# Designing a minibinder against 2'-deoxynucleoside 5'-phosphate N-hydrolase 1

Target sequence: MKIFVTHAKSFDFENELYAPLRNSQLAKEHQLIFPEEGERKRTKDSIQECGVVLAEVSYPSTGSGIEIGWANALDKPIIAIYKSGSKISSSLEYVTQAVISYKNIHELPELIAQELKKVGHIKHSE

Starting binder: SRLRRAFEGTFELAREADAEDPGFSPEARAAFDDFMENVLGNPDITDDQAYAAAAEVLDEAEEELQ

Computed backbone of the complex, before any changes:
């Protein structure tokens, strides 16, 4: 499954998000699309090719908000992750029910894999 | 509808981020607000029309951030 990873640019996402995910079992079983790497594509096209959007929402970002908007417009499931203790938007609960807090990024691959199984079961029952 | 609530949530997330760290042009910001007030709140707009309007707002906002 292709997973589009959206996030703010205001933190060290290459080391705090991309590297741990790339080195995890999740990246062995799925294709992670890191939008700040490689050839620039239109967001709509990139998300259309993916089965799910993984949204790191610890930091405010207008660009990530646009990417989340495309996920909704294209009817893609969204898994939100955030650093424990971060102040996150109350609007998130209307965007997705799949919300995961973490203290250690290495907790996430298994938790995300569990949420991905749920996405496969409920996409047509809405 | 559930669809309209999802759009409301996602557009609110983008607007809240813009309020804390402005990244949208005044025009994009106004387009987001107009969509929230006049498309999502209008029962005469079909879900297909709401999708099309959302896509236009997102396309314009993305081009301005690029």

All structures and outcomes below were predicted by computation, and none was measured in an experiment.

## Step 1

The starting binder was the first template, the best design so far. Glycine 9 in helix 1, which grazed target Ser91, Tyr94 and Val95, was changed to leucine, and leucine 65 in helix 3, which lay against target Thr62 and Ile66, to isoleucine. The pair was predicted to be harmless but no improvement, so the template stayed. Leu9 met Tyr94 and Val95, while Ile65 kept only Thr62, perhaps offsetting that gain.

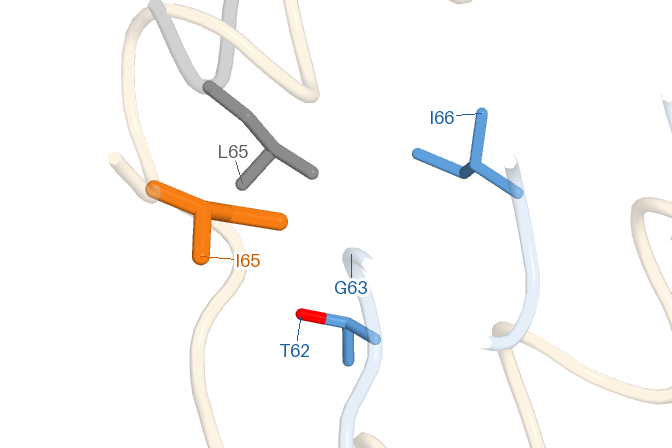
Leucine 65 to isoleucine beside target Thr62 and Ile66, with the old side chain gray, the new one orange and target residues blue. These views use one predicted model apiece and draw its polar contacts as dashes; the text follows the consensus of the predictions, so the two can differ.

## Step 2

In helix 3, leucine 58 was changed to glycine and glutamate 62 to leucine. Leu58 had covered target Ile66, Gly69 and Trp70, and Glu62 had hydrogen-bonded to target Thr43 and Trp70. The calculation disfavored the pair, which was dropped. The binder could no longer be placed reliably. Removing a hydrophobic anchor, losing hydrogen bonds or weakening the helix with glycine could each have contributed.

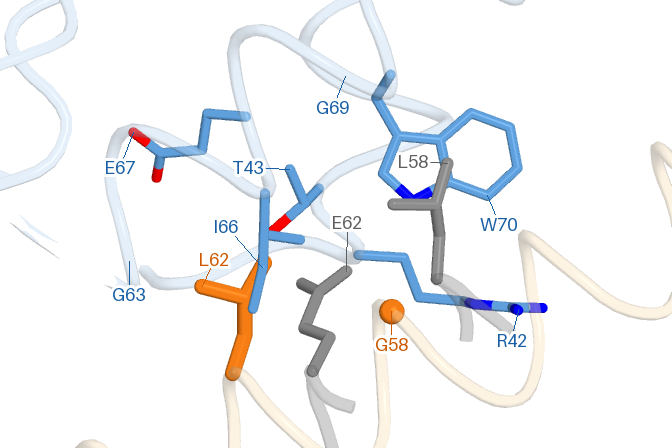
Leucine 58 to glycine and glutamate 62 to leucine, near target Thr43, Ile66, Gly69 and Trp70.

## Step 3

Phenylalanine 24, a loop residue touching target Thr62 and Ile66, was changed to leucine, and tyrosine 51, resting on target Ala73 from helix 3, to arginine. This design was favored by the calculation and became the template. Leu24 kept only Thr62, while Arg51 stayed against Ala73 and hydrogen-bonded to its backbone. Arginine suits the exposed carbonyls near the end of a helix, although this step could not separate the two changes.

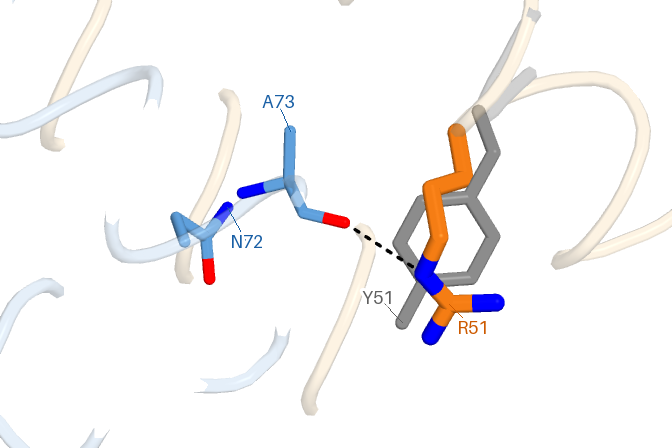
Tyrosine 51 to arginine, with target Asn72 and Ala73.

## Step 4

In helix 1, arginine 5 was changed to phenylalanine and threonine 10 to leucine. Arg5 had leaned on target Tyr94, and Thr10 on target Ile68 and Val95. The combination was predicted to be very harmful and was discarded. With no dependable model of the complex, the cause remained unclear.

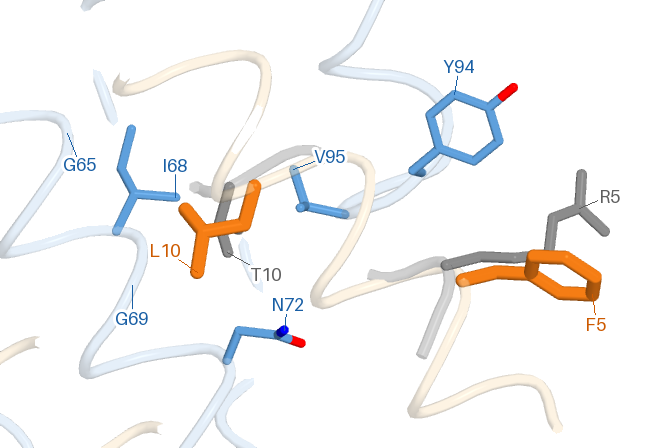
Arginine 5 to phenylalanine and threonine 10 to leucine, near target Ile68, Tyr94 and Val95.

## Step 5

Leucine 58, over target Ile66, Gly69 and Trp70, was changed to phenylalanine, and alanine 61, just reaching Ile66 from the same helix, to arginine. The calculation strongly disfavored them, and the template was kept. Phe58 retained leucine's partners and Arg61 met Ile66, but binder Glu62 lost its hydrogen bond to Trp70. The extra bulk may have shifted helix 3.

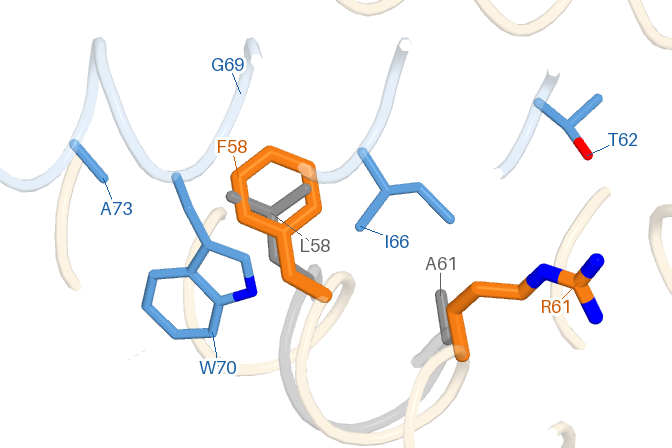
Leucine 58 to phenylalanine and alanine 61 to arginine, with target Ile66, Gly69 and Trp70.

## Step 6

Alanine 6 in helix 1, which brushed target Asn72 and Tyr94, was changed to glutamine, and glutamate 62, hydrogen-bonded to target Thr43 and Trp70, to phenylalanine. The calculation was essentially indifferent, leaving the template in place. Gln6 met Asn72 and hydrogen-bonded to the backbone of target Val95, while Phe62 lay against target Ile66 and Trp70. These contacts may have compensated for the lost glutamate bonds.

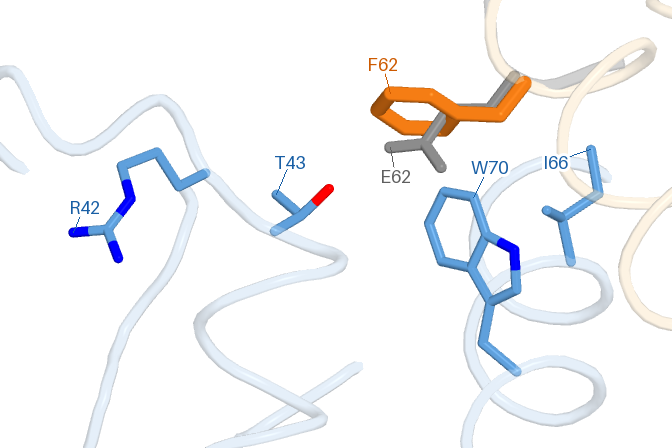
Glutamate 62 to phenylalanine, with target Thr43, Ile66 and Trp70.

## Step 7

Glycine 9, at the fringe of target Ser91, Tyr94 and Val95, was changed to arginine, and threonine 10, against target Ile68 and Val95, to leucine. Together they were predicted to be harmless, without a gain, and were not kept. Arg9 rested on Tyr94, and Leu10 reached different target residues, Ile66, Gly69 and Trp70. Leucine could evidently be accommodated, suggesting that the outcome of step 4 depended on Phe5 or on that particular pairing.

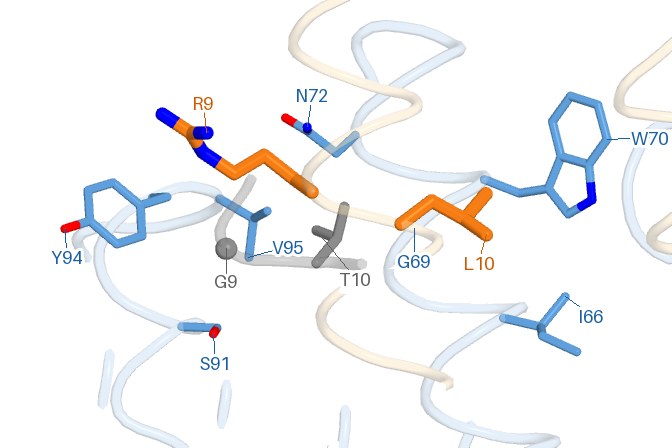
Glycine 9 to arginine and threonine 10 to leucine, with target Ile66, Gly69, Trp70 and Tyr94.

## Step 8

Threonine 10, still touching target Ile68 and Val95, was changed to serine. This was predicted to be very helpful and gave a new template. Ser10 kept Ile68 and hydrogen-bonded to target Asn72, while binder Ala6, Leu13 and Ala17 picked up target Asn72, Ser91 and Thr62, respectively. Shedding a methyl group probably let the hydroxyl find its partner and helix 1 settle more closely.

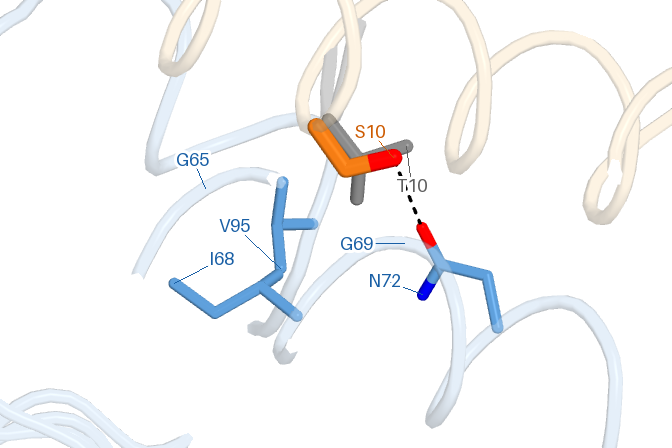
Threonine 10 to serine, with target Ile68, Asn72 and Val95.

## Step 9

Alanine 55, against target Trp70 in helix 3, was changed to tryptophan, and the binder's terminal glutamine 66, skimming target Arg40, to phenylalanine. The pair was disfavored by the calculation and set aside. Trp55 spread over target Lys44, Trp70 and Leu74, and Phe66 met Arg40. The enlarged interface did not explain the decline.

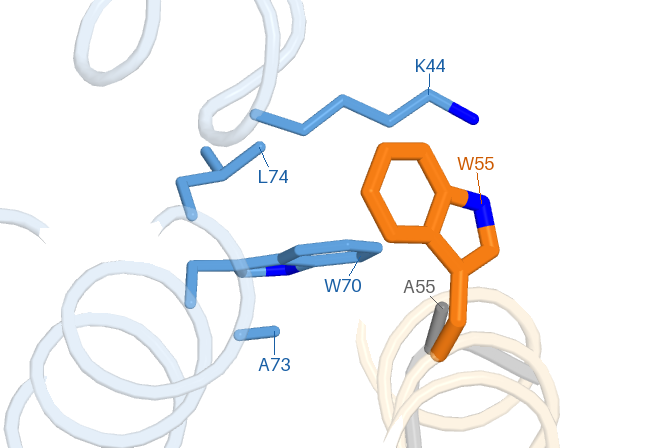
Alanine 55 to tryptophan, with target Lys44, Trp70 and Leu74.

## Step 10

Glycine 9, loosely adjoining target Ser91, Tyr94 and Val95, was changed to arginine, and serine 10, touching target Ile68 and bonded to Asn72, to phenylalanine. Predicted to be very harmful, the changes were abandoned. Arg9 met Tyr94 and Phe10 lay on target Ile68 and Gly69, but the Asn72 hydrogen bond vanished. Since Arg9 had been tolerated in step 7, replacing serine was the likelier cause.

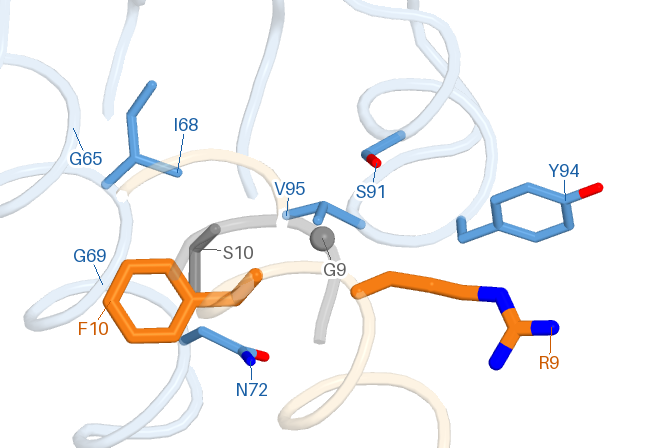
Glycine 9 to arginine and serine 10 to phenylalanine, with target Ile68, Gly69, Asn72 and Tyr94.

## Step 11

In helix 3, leucine 58 was changed to valine and aspartate 59 to asparagine. Leu58 had spanned target Ile66, Gly69 and Trp70, and Asp59 had formed a salt bridge with target Arg42. The calculation strongly disfavored this design, so the template stood. Val58 fell short of Gly69, and neutral Asn59 touched Trp70 instead of pairing with Arg42. Binder Arg51 also lost a salt bridge to target Asp75. Poorer packing and weaker charge pairing were both plausible causes.

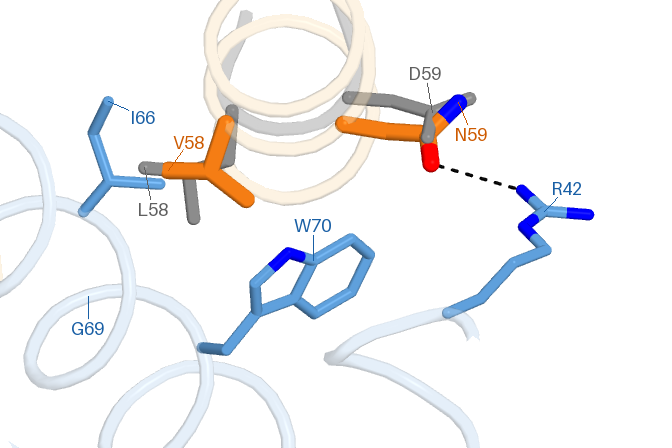
Leucine 58 to valine and aspartate 59 to asparagine, with target Arg42, Ile66, Gly69 and Trp70.

## Step 12

Glutamate 16, which hydrogen-bonded from helix 1 to Ser89 in a target loop, was changed to threonine. The change was predicted to be very harmful and was not retained. Thr16 made only glancing contact with target Pro60, and the backbone of binder Asp18 lost its bond to target Thr62. Threonine was probably too short to reach Ser89, and it also suits helices less well.

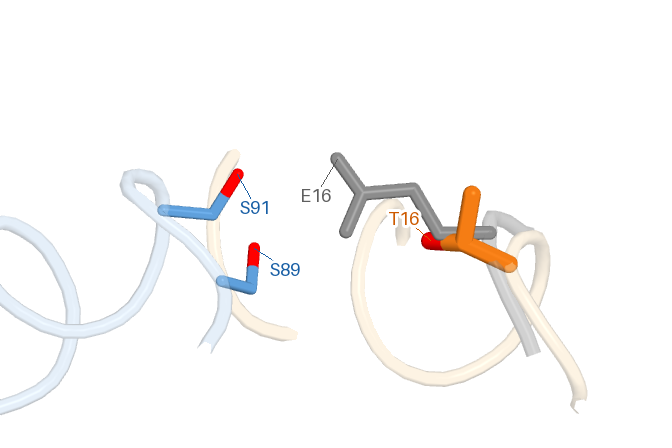
Glutamate 16 to threonine, with target Ser89 and Ser91.

## Step 13

Arginine 5, by now only brushing target Tyr94, was changed to threonine, and proline 22, a loop residue without a persistent target contact, to glycine. The calculation favored the pair, which became the template. Thr5 sat against Tyr94. Gly22 stayed clear of the target, but binder Glu20 met target Pro60, and binder Asp21 hydrogen-bonded to the backbone and side chain of target Thr62. A more flexible loop may have allowed this, though neither change was tried alone.

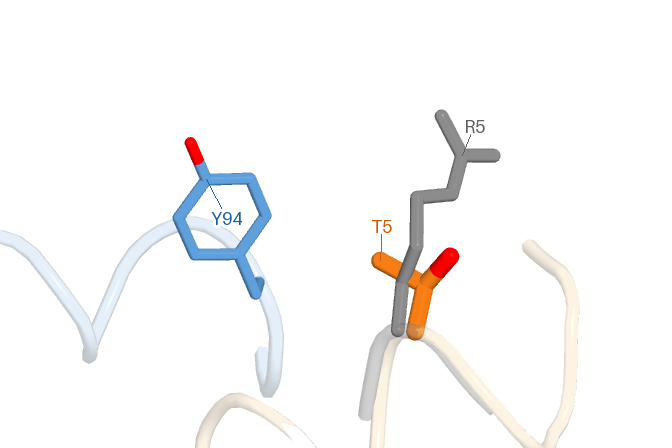
Arginine 5 to threonine, with target Tyr94.

## Step 14

Alanine 55, beside target Trp70, was changed to serine, and leucine 58, on target Ile66, Gly69 and Trp70, to glutamine. Both were discarded after the pair was strongly disfavored by the calculation. The new residues kept the same partners, and Gln58 even hydrogen-bonded to the Trp70 backbone. Burying polar groups on this hydrophobic patch probably cost more than the bond returned.

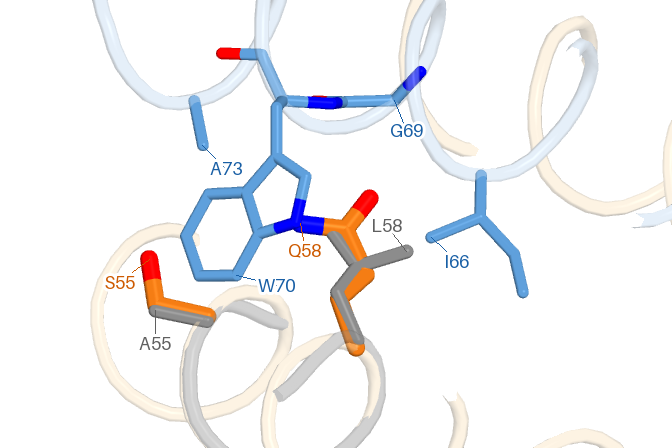
Alanine 55 to serine and leucine 58 to glutamine, with target Ile66, Gly69 and Trp70.

## Step 15

Arginine 51, which touched target Ala73 and hydrogen-bonded to its backbone, was changed back to tyrosine. The reversal was predicted to be very harmful, and arginine stayed. Tyr51 still touched Ala73 but lacked the hydrogen bond. This isolated the value of arginine, which likely came from that bond and perhaps from its charge near target Asp75.

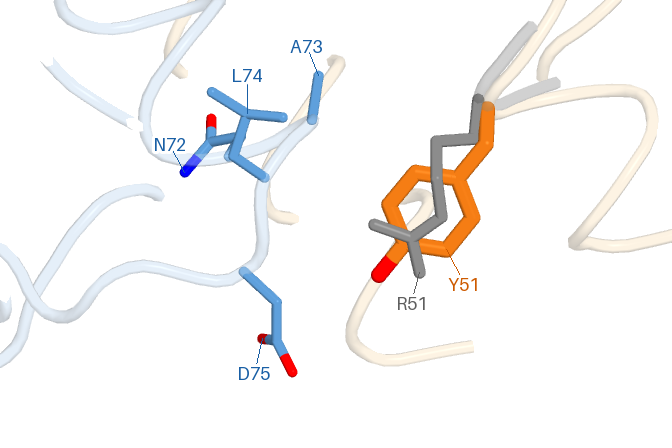
Arginine 51 to tyrosine, with target Ala73 and Asp75.

## Step 16

Alanine 61, in marginal contact with target Ile66, was changed to valine. The calculation strongly disfavored it, and the template was unchanged. Val61 made fuller contact with Ile66, so the contacts offered no explanation. Its branched side chain may have crowded or destabilized helix 3.

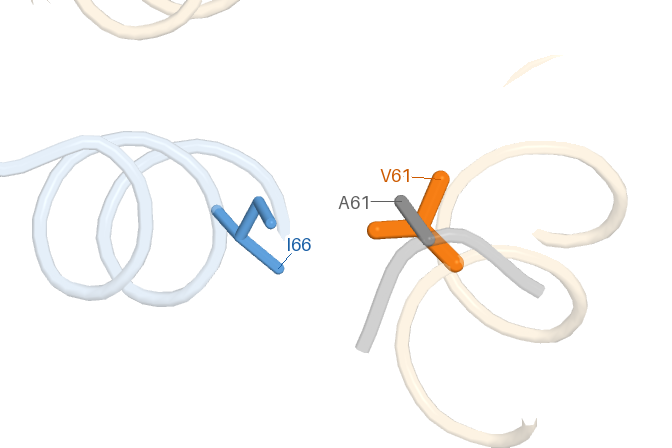
Alanine 61 to valine, with target Ile66.

## What the predictions favor

The best design came from step 13 and carried Thr5, Ser10, Gly22, Leu24 and Arg51. It was strongly favored over the starting binder, with a confidently predicted interface.

Final binder: SRLRTAFEGSFELAREADAEDGGLSPEARAAFDDFMENVLGNPDITDDQARAAAAEVLDEAEEELQ

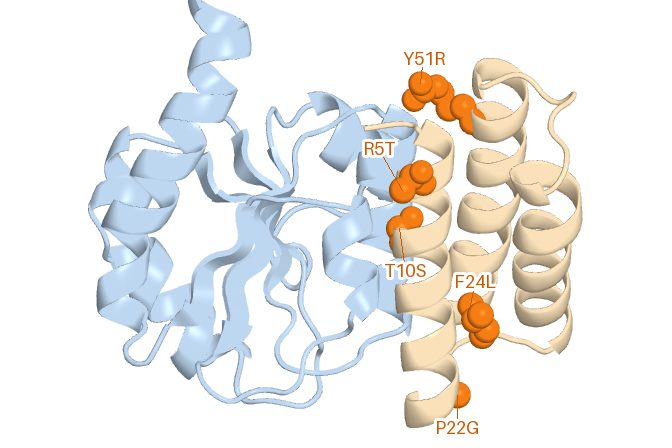
The whole final complex, with the target pale blue, the binder pale orange and side chains that differ from the start as orange spheres.

Along helix 1, the predictions favored small, hydrogen-bonding Ser10 facing target Asn72 and long, polar Glu16 reaching target Ser89. Binder Phe7 covered target Asn72 and Ala73, and Leu13 covered target Ile68, Ser91 and Leu92, though neither was varied. Thr5 with Gly22, and Leu24 with Arg51, were favored as pairs.

On helix 3, the predictions favored Arg51, donating a hydrogen bond to the backbone of target Ala73, and a small alanine at 61. Medium-sized, hydrophobic Leu58 appeared to suit target Ile66, Gly69 and Trp70. Every design that replaced it or Ala55 was disfavored, although each carried a second change. Binder Glu62 hydrogen-bonded to target Thr43 and Trp70 but lay near the like charge of target Glu67, and it was replaceable in one pairing.

The predictions argued against removing the hydrogen-bonding side chains at binder positions 10, 16 and 51, placing polar groups at 55 and 58 together, and enlarging 55 or 61 merely to add contact.